User: How does a small binder grip a helical surface that mixes flat alanine patches and greasy side chains with scattered charges? The target is a phasin domain-containing protein from Streptomyces, and the binder is a 65-residue minibinder.

Target sequence: MSVIDKSTSRDAALQEAFSAEVDALYAQSACGEANAALQCALELRSFLAVAEEHLERVHNIAEADCQMGELSSDDLHRHDQWIEAAEANCDLYGSALDELLLTMPPPSHPNVPRAGPRPKVTATAPPAPPGPRAGAVQARRP

Starting binder: PLIELFRELVKPNKRFIERLISLLKKNPENGENSSKLARVLSRILKRARKQNDEKFEEFIEDLEE

Co-folded model of the target and the binder:
């Protein structure tokens, strides 16, 4: 199973920032269509996906050991350390991705309200209509 | 079982640092966008190195328990 098929806690934020599904974003990168920011974001996401899977596996193994019973204090301490290490990796990669997404301007939807600060007045004139898109309809073609 | 998984948890931090360094090399500071991206990556790299050093030392001491 590739990292593309794994889910992460930041997939929603990533998809929002780049306006595409995660698998589409990886496809864009593979085709050489990804800009540097997207390439970096996908690198971070790949590390995050693995880290979150490892955290889940560590939790599952620790829980299974507890269900078998009779864990020593050393066993419990070791489980805590492994969980903490897995959590630390998730935090590192997740916050790194968060920071990248906050710092990089997302590929805005040029067809969405980026016509400057939206004047409250729904004005007789909609946003500057540079073509067939604006004046008559929402102009989002698809 | 858990020891191998634990090693996989520690190793990714070092690989992450290597990948960040590689990304910085691909994005030199020769433009506004490259400069902003490089600053973000440098800040992330700094934090990753600090965490790796702290976690690596703790885990080496406790790994042999």
């Amino acid at each position: 199973m590739s990292v593309i098929d794994k889910s992460t806690s930041r997939d929603a934020a990533l998809q929002e920032a780049f306006s595409a599904e995660v698998d589409a974003l990886y496809a864009q990168s593979a085709c050489g269509e990804a800009n540097a920011a997207l390439q970096c974001a996908l690198e971070l996401r790949s590390f995050l996906a693995v880290a979150e899977e490892h955290l889940e596996r560590v939790h599952n193994i620790a829980e299974a050991d507890c269900q078998m019973g009779e864990l020593s204090s050393d066993d419990l301490h070791r489980h805590d350390q492994w969980i903490e290490a897995a959590e630390a990796n998730c935090d590192l990669y997740g916050s790194a991705l968060d920071e990248l997404l906050l710092t990089m301007p997302p590929p805005s939807h040029p067809n969405v309200p980026r016509a400057g600060p939206r004047p409250k007045v729904t004005a007789t004139a909609p946003p500057a209509p540079p073509g067939p898109r604006a004046g008559a309809v929402q102009a989002r073609r698809p | 079982p858990l020891i191998e998984l634990f090693r996989e948890l520690v190793k990714p931090n070092k690989r992450f640092i290597e990948r960040l360094i590689s990304l910085l090399k691909k994005n030199p500071e020769n433009g506004e966008n490259s400069s902003k991206l490089a600053r973000v990556l440098s800040r992330i790299l700094k934090r990753a190195r600090k965490q790796n050093d702290e976690k690596f030392e703790e885990f080496i001491e406790d790994l042999e328990e």

Model: It has to cover nonpolar surface while leaving polar groups with partners or access to water. Here two binder helices lie against the target's helices. Nothing comes from an assay: all structures and binding effects are a model's predictions. Each candidate is compared with the parent, the best design up to that point.

User: What consequence does L23Q+L37V have for binding?

Model: Predicted binding weakens, so the parent stays. Binder Leu23 lies against target Cys40 and Glu43, and binder Leu37 against target Ala36, Cys40 and Met104. The candidate has no reliable pose. A polar amide and a shorter side chain may uncover this patch, though their effects cannot be separated.

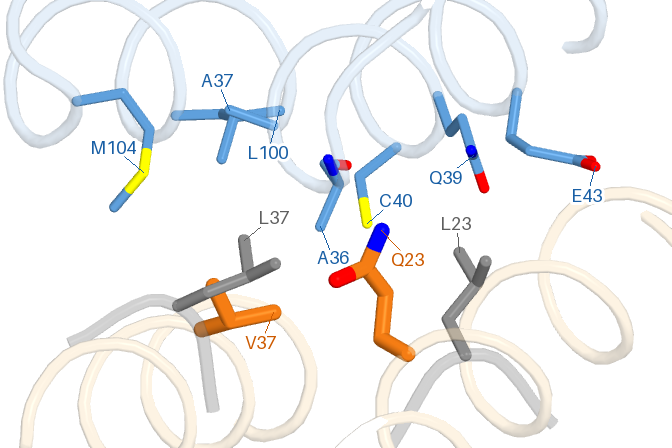
L23Q+L37V overlaid on the parent's pose near target Ala36, Cys40 and Glu43, with old side chains gray, new ones orange and target residues blue. The close-ups each come from a single predicted structure, whose polar contacts are dashed; the discussion ignores those that don't recur across predictions.

User: What is the net effect of I3E+F6H?

Model: A predicted gain, making this the parent. Binder His6 keeps phenylalanine's contact with target Trp82 and adds a hydrogen bond to it, while binder position 3 stays off the target. That bond may help, but two others disappear elsewhere, so the explanation is incomplete.

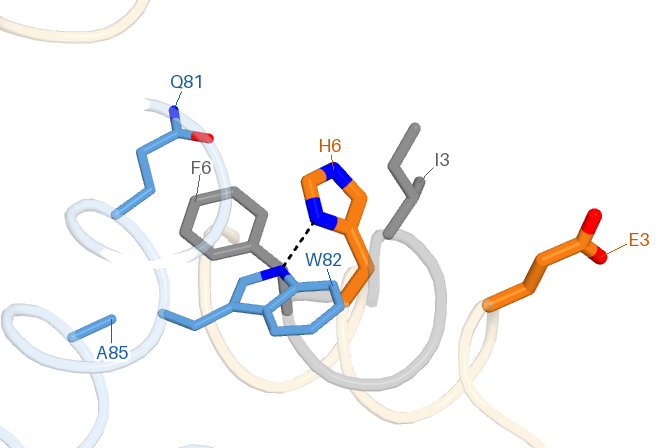
I3E+F6H beside target Gln81, Trp82 and Ala85.

User: Which direction does binding move with L9P+L23M+A48L?

Model: Sharply downward in the prediction, and the parent stands. Binder Leu9 normally covers target Trp82, Ala85 and Ala86, binder Leu23 meets target Cys40 and Glu43, and binder Ala48 meets target Leu92. No dependable pose remains. Proline is a plausible culprit because it disrupts helical hydrogen bonding, but it is not tested alone.

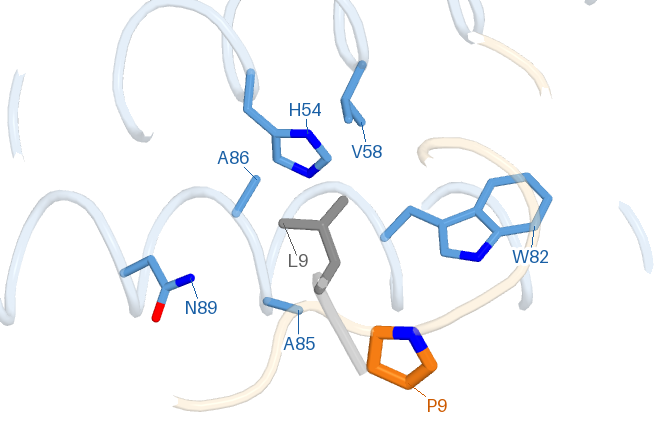
L9P near target Trp82, Ala85 and Ala86.

User: Tell me if L2M+P12L compromises binding.

Model: It doesn't; predicted binding strengthens, and both substitutions carry forward. Binder Met2 extends leucine's contact with target Ile61 to Val58, Ala62, His79 and Trp82. Binder Leu12 reaches target Phe47, Val50, Ala51 and Tyr93, where proline made no lasting contact. Better nonpolar coverage and a more regular helix probably outweigh the loss of hydrogen bonds, including binder His6's.

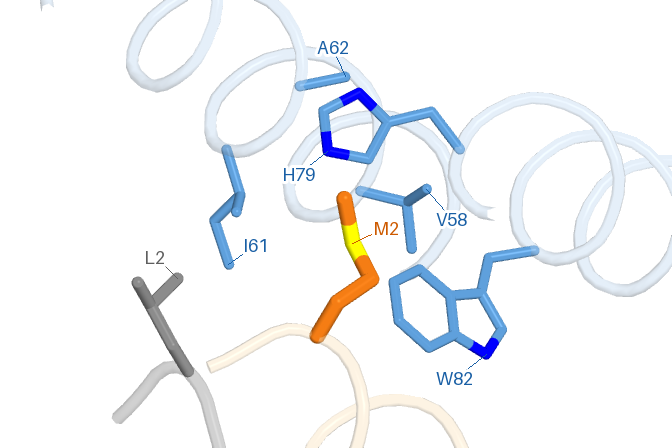
L2M among target Val58, Ile61 and Trp82, with the old binder overlaid on the new pose.

User: Label L37E+A48E+F59L as gain, loss or neutral.

Model: A large predicted loss, so it is dropped. In the parent, binder Leu37 touches target Ala36 and Cys40, binder Ala48 touches target Leu92, and binder Phe59 touches target Gln81 and Trp82. The candidate cannot be placed with confidence. Two carboxylates facing nonpolar surface are likely costly, and losing the aromatic ring may add to that.

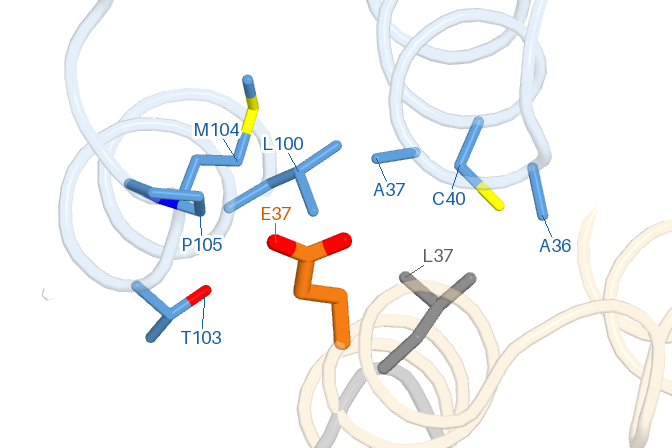
L37E near target Ala36, Cys40 and Leu100.

User: Does R19A+K36E+L37I favor binding or disfavor it?

Model: Neither, the model suggests, and the parent is kept. Binder Ala19 still touches target Glu43 and Phe47 but loses arginine's salt bridge to the former. Binder Ile37 trades target Cys40 for Ala37 and Leu100, while binder position 36 only grazes target Thr103 either way. The bridge may be dispensable, or its loss offset.

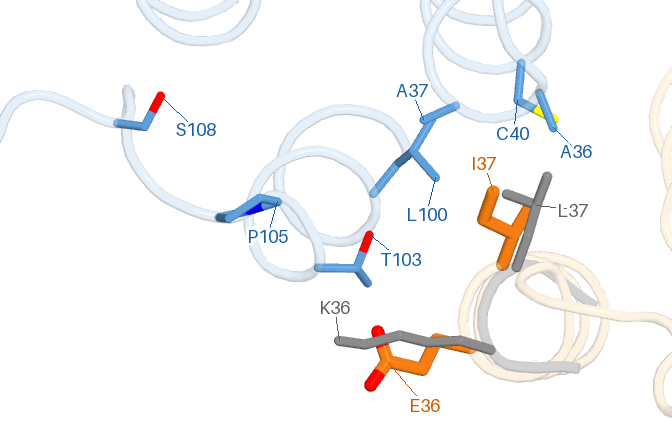
K36E+L37I near target Ala37, Leu100 and Thr103.

User: What does E8K+R19K do to binding?

Model: Predicted binding is about unchanged, so neither substitution is kept. Binder Lys19 preserves arginine's salt bridge to target Glu43 and its contact with Phe47. Reversing the charge of binder Glu8 breaks its bridge to target Arg57, apparently at little cost.

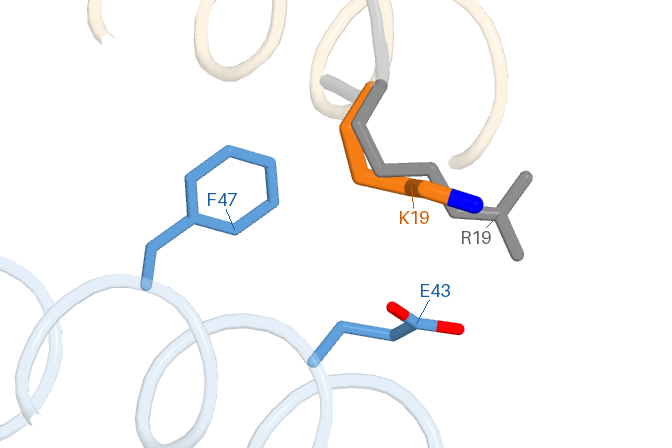
R19K beside target Glu43 and Phe47.

User: What is the net effect of Q51I+F59Q?

Model: Essentially none is predicted, and the parent remains. Binder Ile51 keeps the contact with target Leu92 but loses glutamine's contact and hydrogen bond with target Ala88. Binder Gln59 gives up the ring's contacts with target Gln81 and Trp82. Binder Arg47 newly meets target Leu92, perhaps compensating.

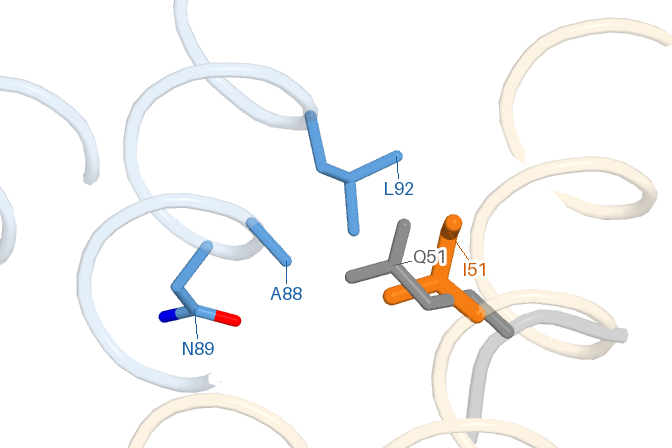
Q51I near target Ala88, Asn89 and Leu92.

User: Which way does binding move with N13D+N27T?

Model: It stays flat in the prediction, leaving the parent in place. Binder Asp13 forms hydrogen bonds to target Asn89 and Tyr93, which asparagine only brushes. Binder Thr27 loses faint contacts with target Ala36 and Cys40. The new bonds may merely repay the cost of taking a charge out of water.

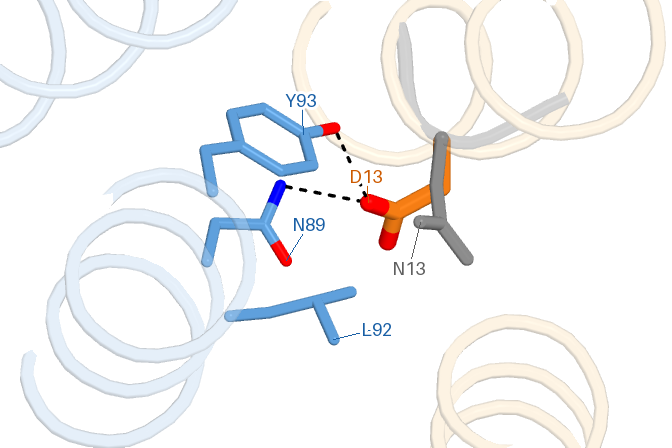
N13D near target Asn89, Leu92 and Tyr93.

User: Does H6M+N27L+E65Q compromise binding?

Model: No, it is predicted to strengthen it, and this becomes the parent. Binder Met6 lies against target Trp82 as histidine did, binder Leu27 skims target Ala36, and binder position 65 stays clear. Elsewhere, binder Leu9 and Gln51 gain hydrogen bonds to target Asn89, and binder Asn13 to target Tyr93. The helices may sit better, but no single substitution can be credited.

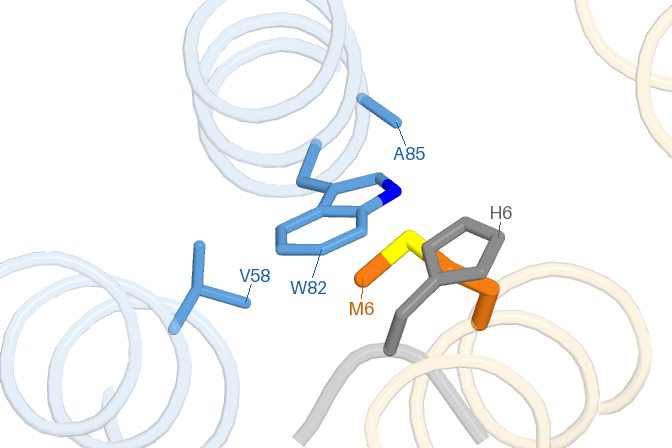
H6M near target Val58, Trp82 and Ala85.

User: Is A48E+K55D a gain, a loss or neutral?

Model: A predicted loss, and it is set aside. Binder Asp55 forfeits lysine's salt bridge to target Glu84 and its contact with Ala88. Binder Glu48 presses against target Leu92, which alanine scarcely reaches, and binder Phe16 loses that leucine. Both crowding and acid near the target's glutamate could contribute.

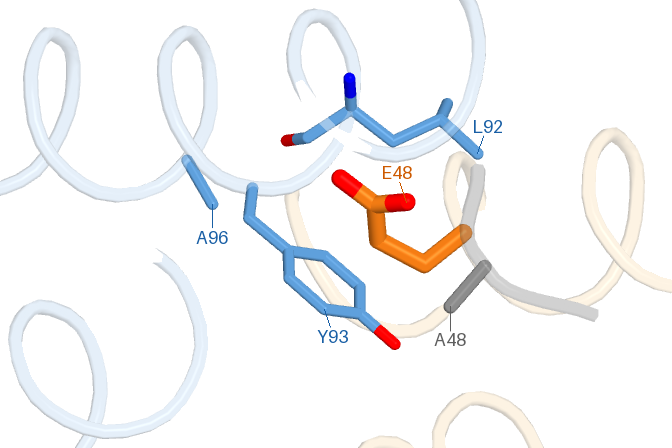
A48E near target Leu92, Tyr93 and Ala96.

User: Does N13Y+F56H favor binding or disfavor it?

Model: The prediction disfavors it, so the parent holds. Binder Tyr13 keeps the backbone hydrogen bond with target Tyr93 and adds contact with Leu92. Binder His56 replaces phenylalanine's packing against target Ala85 and Asn89 with a hydrogen bond to the latter, and binder Gln51 loses its own bond there. Added bulk or lost nonpolar cover may be responsible.

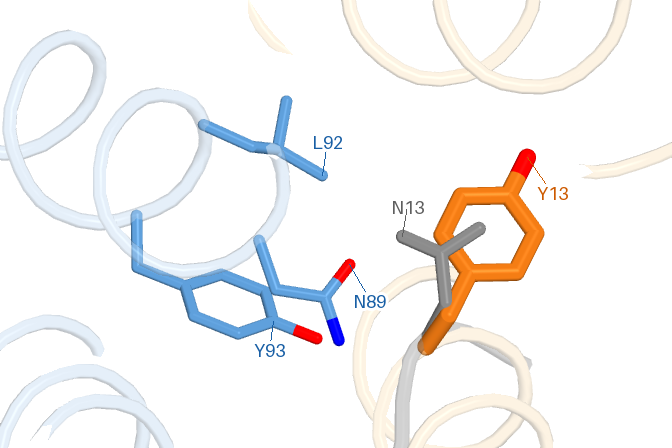
N13Y near target Asn89, Leu92 and Tyr93.

User: What consequence does N13Q+A48F have?

Model: Binding is expected to weaken, and the parent is retained. Binder Gln13 adds a hydrogen bond to target Asn89, and binder Phe48 reaches target Leu92 and Tyr93. However, binder Phe16 again loses target Leu92, and binder Leu9 loses its backbone bond with target Asn89. The larger side chains seem to displace existing contacts.

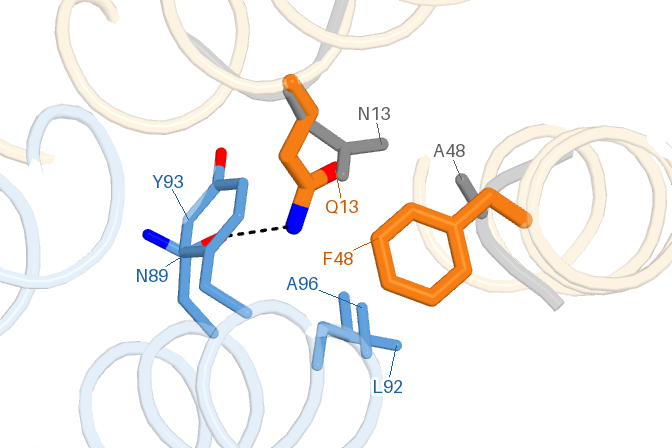
N13Q+A48F near target Asn89, Leu92 and Tyr93.

User: What is the net effect of I44T+E58L?

Model: A computed gain, giving a new parent. Binder Thr44 meets target Ala96 just as isoleucine did, and binder position 58 is off the interface before and after. A few contacts elsewhere vanish, so the contacts do not explain this improvement.

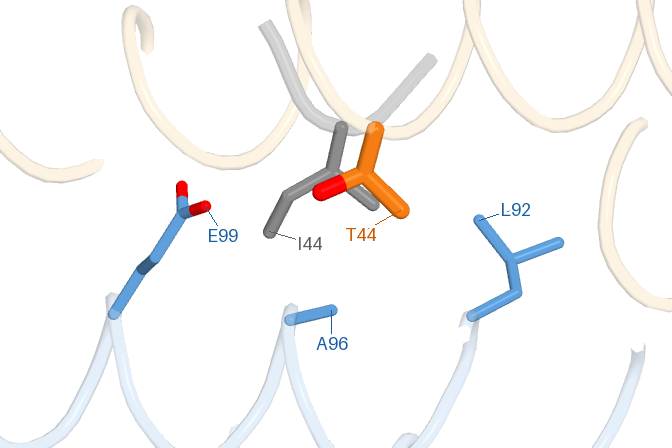
I44T near target Leu92, Ala96 and Glu99.

User: Which direction does binding take with M2F+M6Y?

Model: Downward, by prediction, so both methionines stay. Binder Phe2 adds target Ala62 and His79 to methionine's Val58, Ile61 and Trp82. Binder Tyr6 adds target Ala85 to Trp82, while binder Leu12 loses target His54. Two rigid rings may fit less comfortably than flexible chains, despite touching more residues.

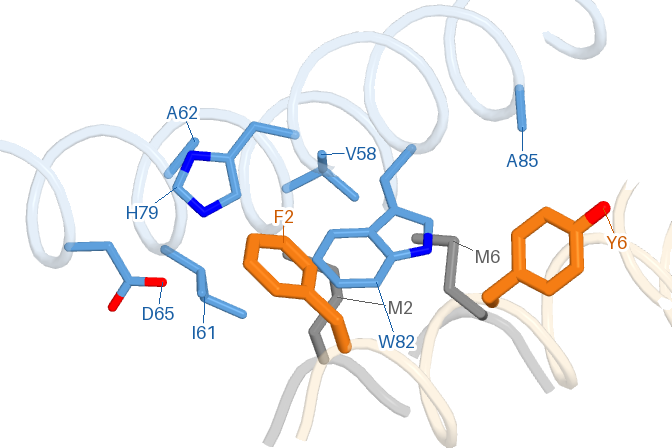
M2F+M6Y near target Val58, Ile61, Trp82 and Ala85.

User: Tell me if P1S+L23M+L37I compromises binding.

Model: It doesn't; predicted binding improves, and this is now the parent. Binder Met23 keeps leucine's contacts with target Cys40 and Glu43. Binder Ile37 holds target Ala37 and Leu100 but releases Ala36 and Cys40, and binder position 1 stays free. No contact is added, so the cause is unclear. L23M also appears in the earlier large loss, suggesting its companions did that damage.

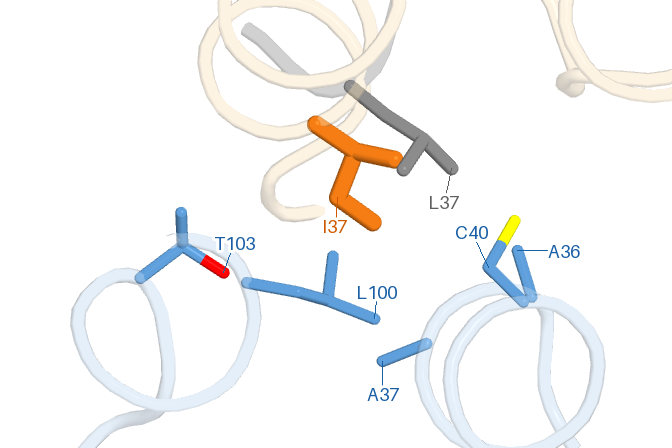
L37I near target Ala37, Cys40 and Leu100.

User: Label S34H+K55M as gain, loss or neutral.

Model: Neutral in the prediction, so it is not adopted. Binder Met55 settles against target Asn89, replacing lysine's slight contacts with target Glu84 and Ala88. Binder position 34 remains away from the target. Contacts gained and lost along the binder's first helix may cancel.

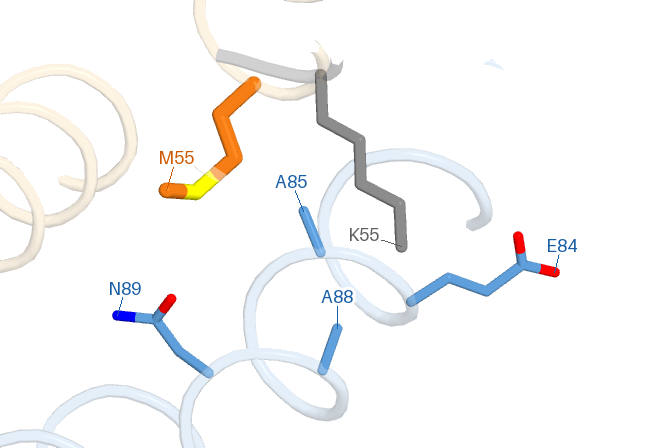
K55M near target Glu84, Ala88 and Asn89.

User: Which design is best overall, and what does this target want?

Model: The best combines P1S, L2M, I3E, F6M, P12L, L23M, N27L, L37I, I44T, E58L and E65Q. It is predicted to bind far better than the start, with a confidently modelled interface.

Final binder: SMEELMRELVKLNKRFIERLISMLKKLPENGENSSKIARVLSRTLKRARKQNDEKFELFIEDLEQ

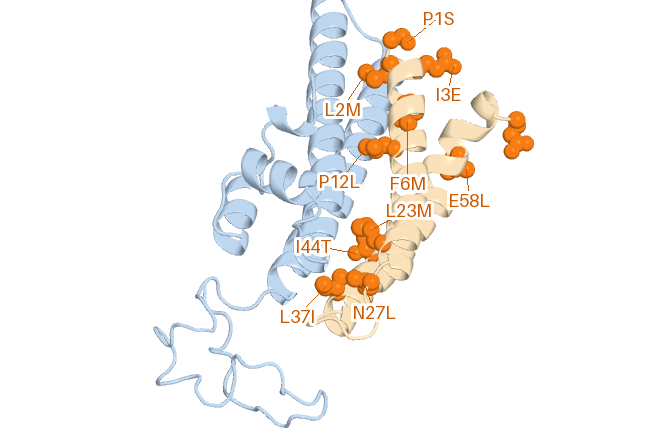
The final complex, with the target pale blue, the binder pale orange and side chains that differ from the start shown as orange spheres.

The predictions favor a nonpolar stripe along the binder's first helix. Flexible methionines at binder positions 2 and 6 meet target Trp82, leucines at 5 and 9 flank target His54, and binder Leu12 and Phe16 cover target Phe47 and Tyr93. Farther along, binder Met23 and Ile37 supply medium-sized hydrophobic chains for target Cys40 and Leu100, respectively. On the second helix, binder Phe56 covers target Ala85, while small residues suit binder positions 44 and 48.

Binder Asn13 and Gln51 provide hydrogen bonds to target Tyr93 and Asn89, respectively. Binder Arg43 and Arg47 pair with target Glu99, while the salt bridges from binder Glu8 and Arg19 appear more negotiable.

Because substitutions come in groups, the cautions are inferences. The predictions argue against proline at binder position 9, acid at 37, larger residues at 48, paired aromatic rings at 2 and 6, and extra bulk at 13. They favor nonpolar coverage that leaves neighboring contacts undisturbed.